# Binder edits against a bacterial HEPN domain-containing protein

Target, a bacterial HEPN domain-containing protein: MTSAYDRWSEQAHYDLKTAQAMMESGRYLYVLFCCQQSVEKMLKALIAQRTQEFPPRLHNLIRLADAAGIKLEEDMADFLRELSAYYIQTRYPEEIADLSSQVKDRAAQEILTKTEGVILWLSSMK

Starting minibinder: SLPLLTPEERRAVEREIEEHARAGDISELVDALEALFFRTDDLDGGAAFASRVARRNPKTAGPIDPVIRFHQ

Predicted starting complex, target first:
Amino acid sequence: MTSAYDRWSEQAHYDLKTAQAMMESGRYLYVLFCCQQSVEKMLKALIAQRTQEFPPRLHNLIRLADAAGIKLEEDMADFLRELSAYYIQTRYPEEIADLSSQVKDRAAQEILTKTEGVILWLSSMK
Amino acid sequence: SLPLLTPEERRAVEREIEEHARAGDISELVDALEALFFRTDDLDGGAAFASRVARRNPKTAGPIDPVIRFHQ
Repeated sequence: MTSAYDRWSEQAHYDLKTAQAMMESGRYLYVLFCCQQSVEKMLKALIAQRTQEFPPRLHNLIRLADAAGIKLEEDMADFLRELSAYYIQTRYPEEIADLSSQVKDRAAQEILTKTEGVILWLSSMK
Repeated sequence: SLPLLTPEERRAVEREIEEHARAGDISELVDALEALFFRTDDLDGGAAFASRVARRNPKTAGPIDPVIRFHQ
């Protein structure tokens, strides 16, 4: 039977694959969105596994890491704050144009590469 | 602040979406989807349409899904 961890983790990996496809298509706004969603769902997988409760309905990755009982090094916390901020910016139409102008090929690739590392790291912590 | 699509314009945008999906033109497909989602007051209908396009063109399901979710 599929556990709650497995269901969240499968969705997290689906979102990571989607981010990779959007990177190949040059659609960097959706790379940012899908990277944040992937990490969020992987954190929710860990919360469900460790607490045996439904994960909180949050998008803030720092708060989700706290709920999962994960200790964050400073560089990792900075990155999760960055991803959380991109997600918030995508919720406001007037900020989308500015965000799109700032995040191009190199920046999006760096974010995707870091996200891949975060997903591997979180997956190792089950 | 963006003007809404007229019904005629929406049908034209929907045809563009279908054409780009069939052709596998992903960047153009996303542009056309954005024209629909940013300029409609019928987000549920737009999502249903985009989902049907993804079913008819399975290679586009990956790119279409995040655009739908982005506008939820």

All structures and effects reported here were computed by structure prediction, and none was measured.

## Round 1: I26N, D31Y, F38H and R69H

In the starting binder, I26 grazed target S25, D31 formed a salt bridge with target R27, and F38 rested on target I96. Binder R69 paired with target D15, hydrogen-bonded to Q37 and lay against F33, near the like-charged K41.

The model estimated that these edits greatly diminished binding. The variant had no reliable placement and was dropped. Losing the salt bridges may have mattered, but the edits could not be separated.

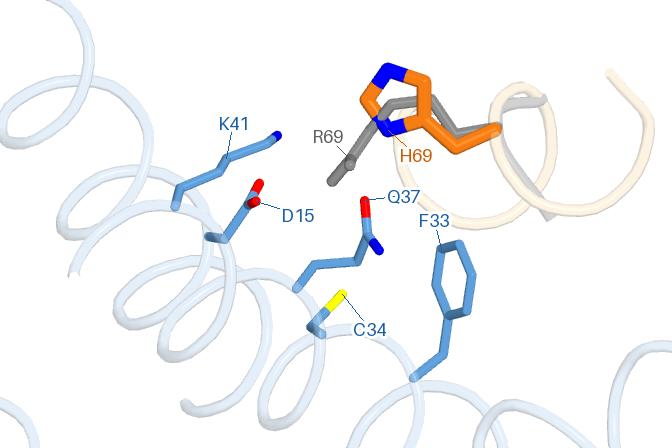
R69H, overlaid on the earlier pose, is shown near target D15, F33, Q37 and K41, with the old side chain gray, the new one orange and target residues blue. Dashes in these pictures mark polar contacts in a single prediction; only those that persist from model to model count as bonds in the text.

## Round 2: R69E

This edit alone reversed the charge of binder R69, which touched target D15, F33 and Q37.

It probably caused a large loss in predicted affinity, and no dependable complex emerged. Glutamate might have suited the nearby target K41, but repulsion from D15 and poorer coverage of F33 likely outweighed that. The starting design remained the parent.

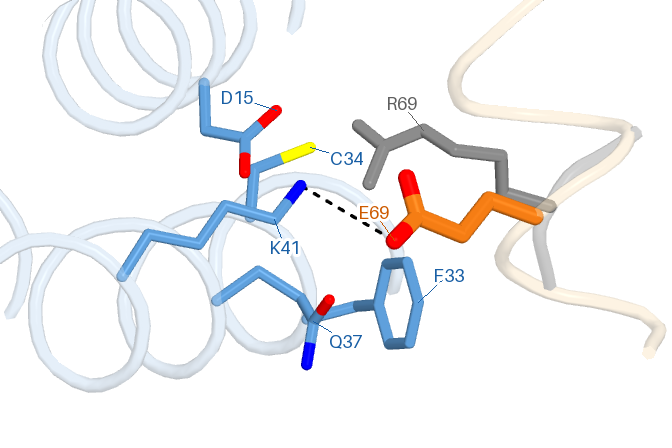
R69E is shown with target D15, F33, Q37 and K41.

## Round 3: V30L, A61P, D65S and F70W

Binder V30 lay against target R27 and Y30, while A61 and D65 only brushed target Y14. Binder F70 sat among target L29, Y30, F33, T90 and I96, and its backbone hydrogen-bonded to R91.

This form of the binder was predicted to grip far less tightly and was discarded. Its position on the target was uncertain. The larger leucine or tryptophan may have crowded the interface, or proline may have disturbed helix 4.

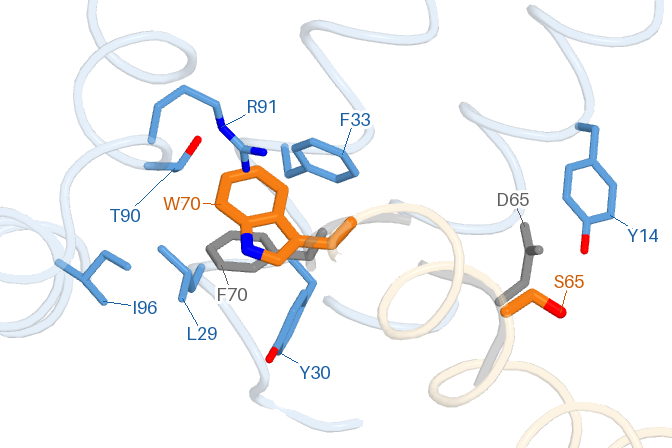
F70W and D65S, overlaid on the earlier pose, are shown with target Y14, L29, Y30, F33 and I96.

## Round 4: E34R

Binder E34, in helix 2, formed a salt bridge with target R27 and both packed against and hydrogen-bonded to target Y30.

Computed affinity decreased sharply relative to the parent, which was kept. No trustworthy pose was found. Arginine probably replaced attraction to target R27 with repulsion, and it could not accept a hydrogen bond from the tyrosine as glutamate could.

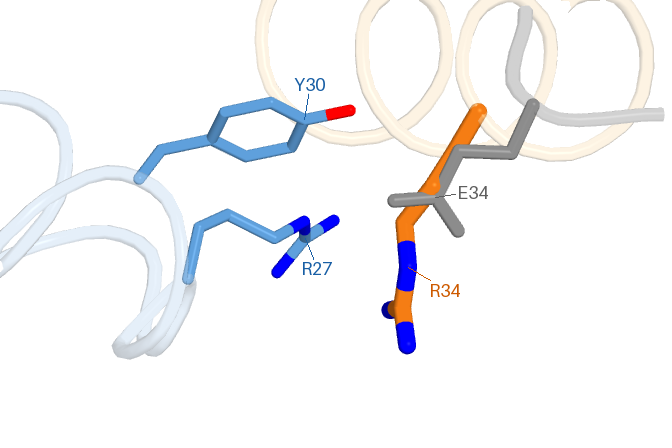
E34R is shown with target R27 and Y30.

## Round 5: S27A, D31Q, D65S and R69T

Binder S27 hydrogen-bonded to target R27, and binder D31 paired with the same arginine. On helix 4, D65 skimmed target Y14, and R69 reached target D15, F33 and Q37.

Incorporating these edits was expected to reduce affinity greatly, and they were rejected. The model could not place the variant with confidence. Stripping polar partners from both helices was a plausible cause, though no single edit could be blamed.

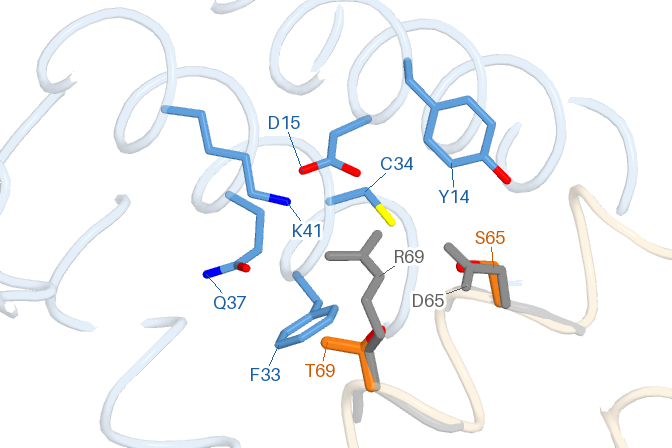
R69T and D65S, overlaid on the earlier pose, are shown with target Y14, D15, F33 and Q37.

## Round 6: V67R

Binder V67, in helix 4, packed against the ring of target Y30.

The model estimated that V67R severely diminished binding, so valine stayed. The variant lacked a reliable pose. A long, charged side chain probably fitted poorly where a compact, nonpolar one had met the tyrosine.

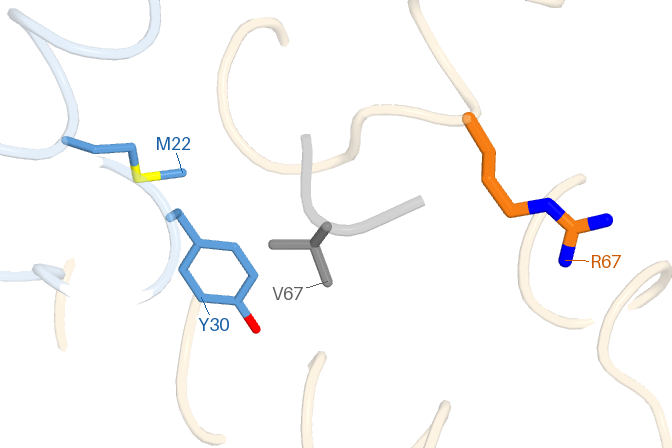
V67R, overlaid on the earlier pose, is shown with target M22 and Y30.

## Round 7: E34H, R69S, F70Y and Q72I

Binder E34 engaged target R27 and Y30, and R69 engaged target D15, F33 and Q37. Binder F70 occupied the largely nonpolar patch around target L29 and F33, while Q72 lightly touched target R91.

The prediction pointed to a large loss in affinity, with no credible complex, and the parent stood. Lost charges at binder positions 34 and 69, or a hydroxyl added within the nonpolar patch, could each have contributed.

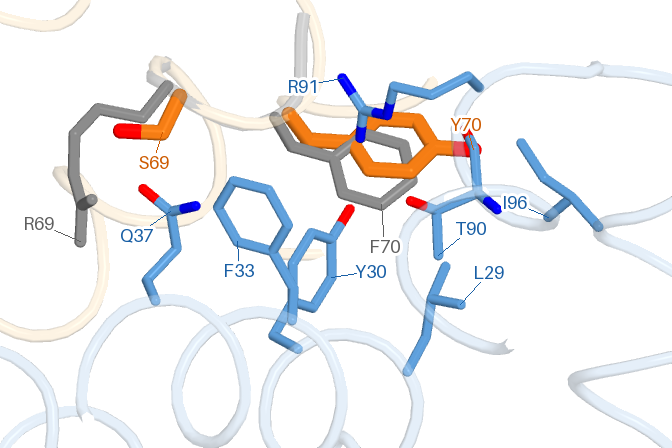
F70Y and R69S, overlaid on the earlier pose, are shown with target L29, Y30, F33 and Q37.

## Round 8: L2P, E19R, I26V and H71F

Binder L2 and E19 had no consistent contact with the target. Binder I26 grazed target S25, and H71 grazed target Y30.

This form was predicted to grip the target more tightly and became the parent. Binder P2, R19 and V26 made no lasting contacts, F71 still only brushed target Y30, and binder V30 lost its packing on that tyrosine. The contacts did not explain the gain.

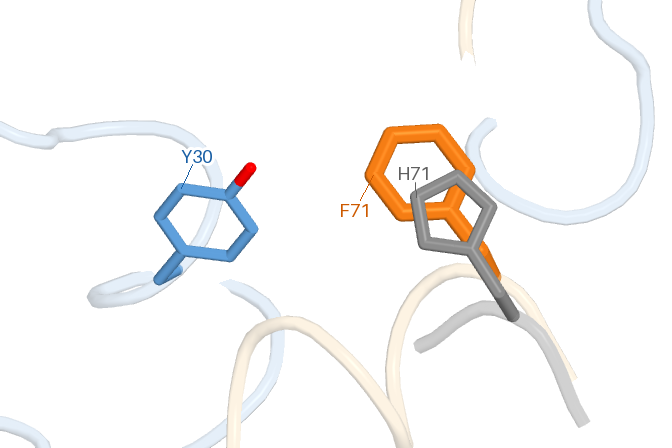
H71F is shown with target Y30.

## Round 9: F38W

Binder F38, in helix 2, rested on target I96.

Modelled affinity decreased relative to the parent, and the edit was dropped. Tryptophan lay against target P93 instead. Binder V26 gained packing on target S25, and V30 on target M22 and Y30, while binder P66 lost target M22. The larger ring may have shifted the binder, and the added contacts brought no net benefit.

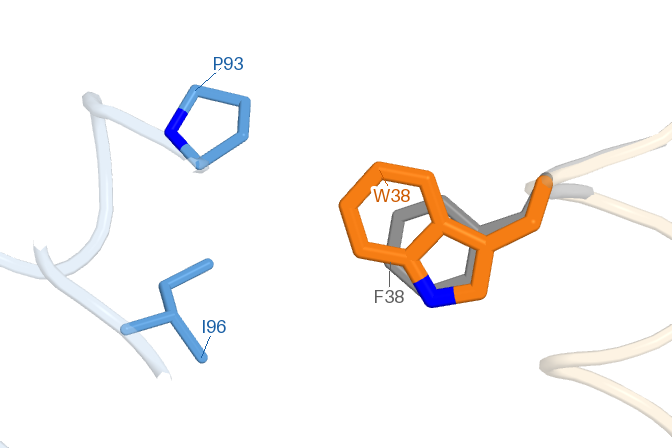
F38W is shown with target P93 and I96, with the old binder overlaid on the new pose.

## Round 10: V30I, E34D, V67K and F71H

In the parent, binder V30 packed on target R27. Binder E34 and V67 both lay against target Y30, with E34 also hydrogen-bonding to it, and F71 touched it lightly.

Incorporating these edits was predicted to reduce affinity steeply, and none was kept. The pose was unresolved. Lysine at binder position 67 resembled the arginine of round 6 and was a likely contributor, although the shorter aspartate might also have fallen short of target Y30.

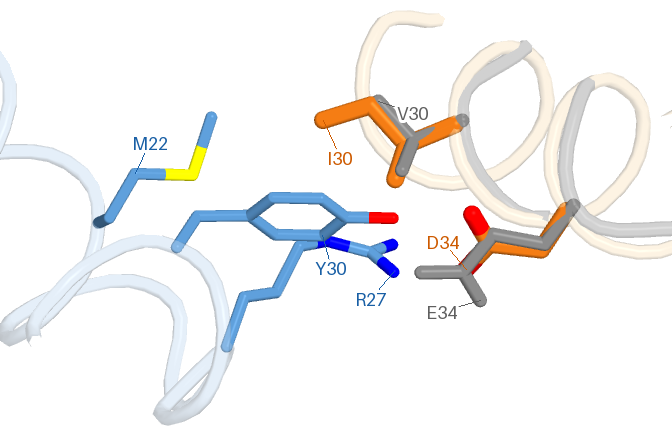
E34D and V30I, overlaid on the earlier pose, are shown with target M22, R27 and Y30.

## Round 11: P66Q

Binder P66, within helix 4, packed against target T18 and M22.

The model estimated that P66Q greatly boosted binding, and this variant became the parent. Glutamine hydrogen-bonded to target D15 and lay against T18 and C34. Binder V26 settled onto target S25, and V30 onto target M22 and Y30, while binder F38 left target I96. The new hydrogen bond may have helped. So may the removal of proline, which lacks the backbone NH used in helical hydrogen bonding.

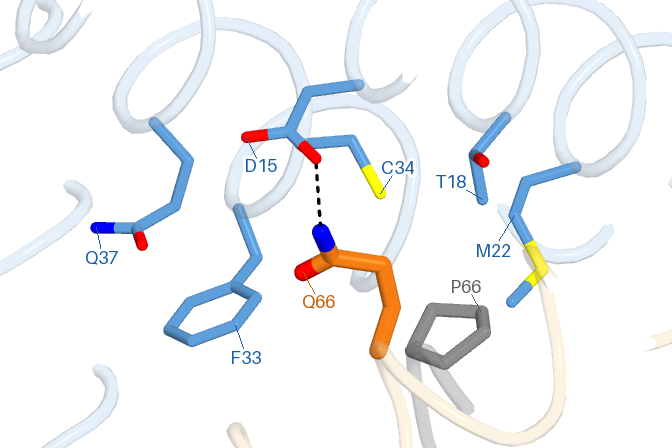
P66Q is shown with target D15, T18, M22 and C34.

## Round 12: D65L and V67S

Binder D65 only brushed target Y14, whereas V67 packed on target Y30.

The pair probably brought a large loss in predicted affinity and was discarded. Leucine still only brushed target Y14, and serine made slight contact with target M22 and Y30. Together with round 6, this suggested that binder position 67 needed nonpolar packing, though D65L could have shared responsibility.

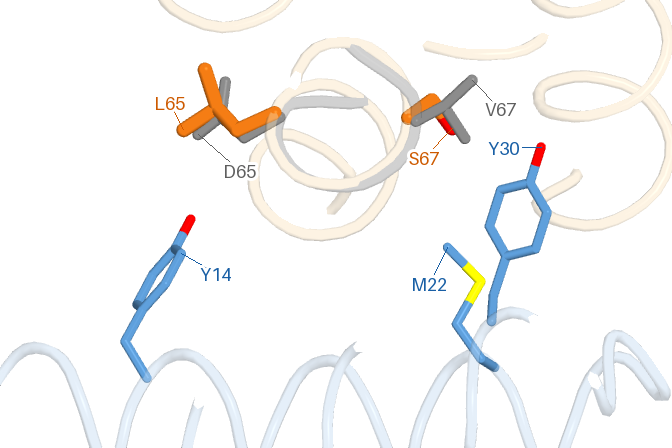
V67S and D65L are shown with target Y14, M22 and Y30.

## Round 13: F38L and Q66A

Binder F38 no longer had a stable target contact. Binder Q66 hydrogen-bonded to target D15 and packed on T18 and C34.

This form was predicted to grip more tightly and replaced the parent. Leucine remained clear of the target, and alanine lightly touched target T18, M22, F33 and C34. The glutamine hydrogen bond therefore appeared dispensable. Both glutamine and alanine suit a helix better than proline, which could account for their success here, but this round did not separate Q66A from F38L.

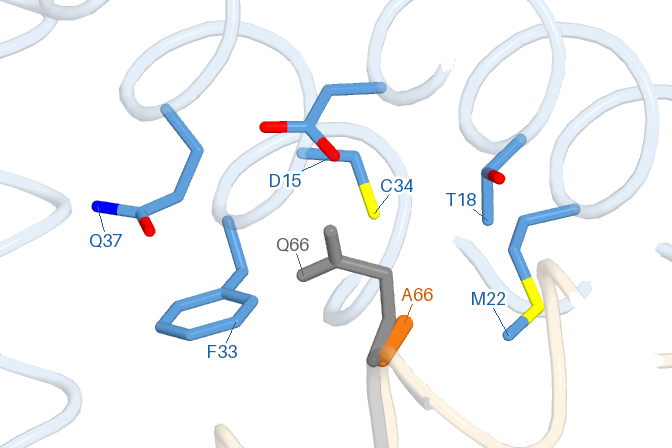
Q66A is shown with target D15, T18, M22, F33 and C34.

## Round 14: V30Q

Binder V30 now packed against target M22, R27 and Y30.

Computed affinity fell far below that of the parent, and valine was retained. The variant had no dependable pose. Glutamine was probably too long and polar for a position enclosed by methionine, tyrosine and the arginine side chain.

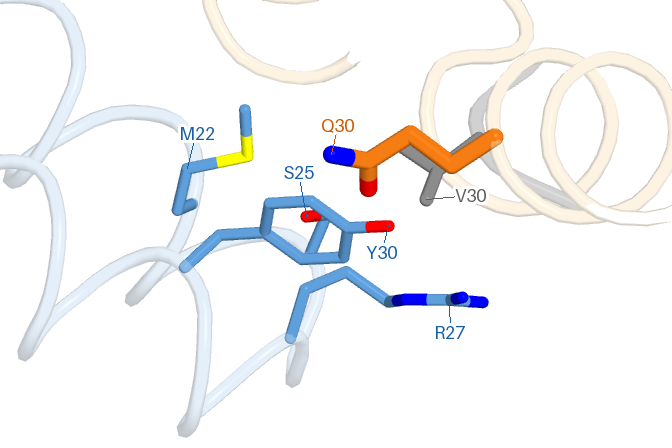
V30Q is shown with target M22, S25, R27 and Y30.

## Round 15: S27Y, D31E, E34F and Q72E

Binder S27, D31 and E34 all made polar contacts with target R27, and E34 also engaged target Y30. Binder Q72 grazed target R91.

Incorporating these edits was expected to reduce affinity greatly, and they were rejected. No reliable complex was obtained. Bulky aromatics at binder positions 27 and 34 may have broken up the polar network around the arginine, although neither was tested alone.

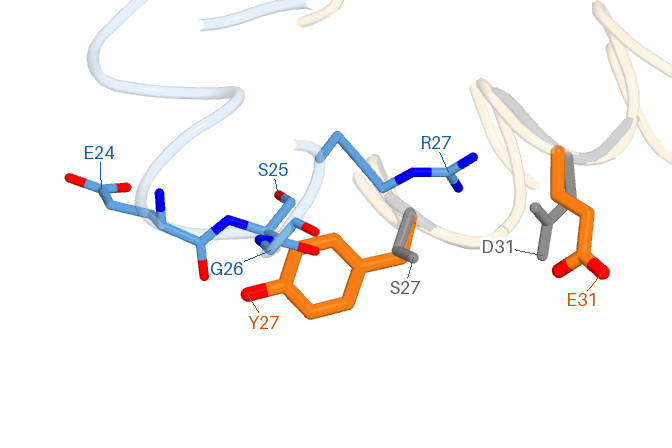
S27Y and D31E, overlaid on the earlier pose, are shown with target E24, S25, G26 and R27.

## Round 16: V26H and S27T

Binder V26 packed on target S25. Binder S27 made hydrogen bonds to target R27, including one involving the backbone.

The model estimated that the pair diminished binding, so the parent was kept. Histidine only skimmed target A21 and S25, and threonine hydrogen-bonded to the backbone of target S25 in place of R27. Binder Q72 gained a backbone hydrogen bond to target R91, which apparently did not offset the looser packing and lost arginine contacts.

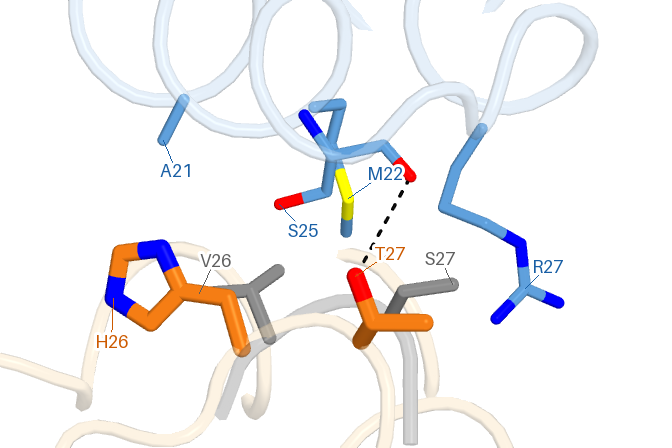
S27T and V26H are shown with target A21, M22, S25 and R27.

## Round 17: D31E and F70M

Binder D31 formed a salt bridge with target R27. Binder F70 packed on target L29, Y30, F33 and T90, with a backbone hydrogen bond to R91.

There was probably no real difference in predicted affinity, and the edits were not carried forward. Glutamate kept the salt bridge, while methionine preserved the contacts of phenylalanine and added target I96. Binder F71 also reached target I96, and Q72 made a backbone hydrogen bond to target R91. Keeping the acidic and nonpolar character of the two positions seemed sufficient.

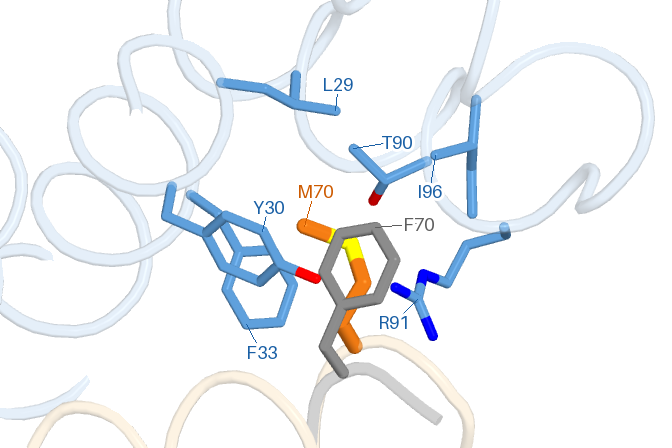
F70M is shown with target L29, Y30, F33, T90, R91 and I96.

## Round 18: G62R

Binder G62, in helix 4, made a backbone hydrogen bond to target Y14.

Modelled affinity decreased relative to the parent, and glycine was retained. Arginine packed along target Y14, K17 and T18, but the hydrogen bond disappeared. Its bulk may have prevented a close backbone approach, and its charge may have been unfavorable beside target K17.

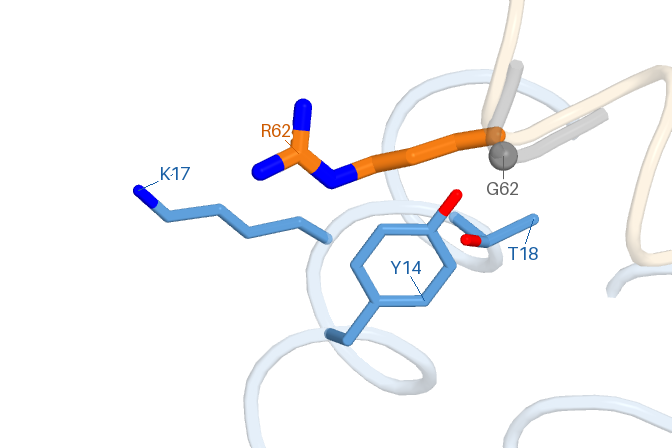
G62R is shown with target Y14, K17 and T18.

## Final design

The best design came from round 13 and carried L2P, E19R, I26V, F38L, P66A and H71F. It had a confidently modelled interface and was predicted to bind far better than the starting design.

Final sequence: SPPLLTPEERRAVEREIERHARAGDVSELVDALEALFLRTDDLDGGAAFASRVARRNPKTAGPIDAVIRFFQ

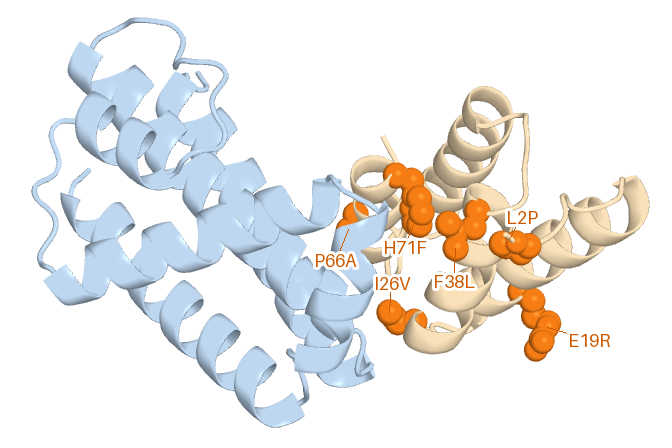
The whole final complex is shown with the target pale blue, the binder pale orange and the side chains that differ from the start as orange spheres.

## What the predictions favor

On binder helix 2, the predictions favor polar partners for target R27: serine at position 27, aspartate or glutamate at 31, and glutamate at 34, which also engages target Y30. They favor compact, nonpolar valines at binder position 30, against target M22, R27 and Y30, and at 67, against Y30. Binder V26 adds packing on target S25.

On helix 4, binder position 70 suits phenylalanine or methionine against target L29, Y30, F33 and T90, with a backbone hydrogen bond to R91. Position 69 is best left as arginine, which packed on target F33 in the final design, although its salt bridge to D15 was gone. Position 66 favors alanine or glutamine over proline. Glycine at 62 lets the backbone reach target Y14, supported in the final model by binder D65 hydrogen-bonding to Y14 and P63 packing on target M22.

The predictions argue against reversing the charge at binder position 34 or 69, placing polar or charged side chains at 30 or 67, and introducing tryptophan at 38 or arginine at 62. Additional contacts alone did not reliably improve predicted binding.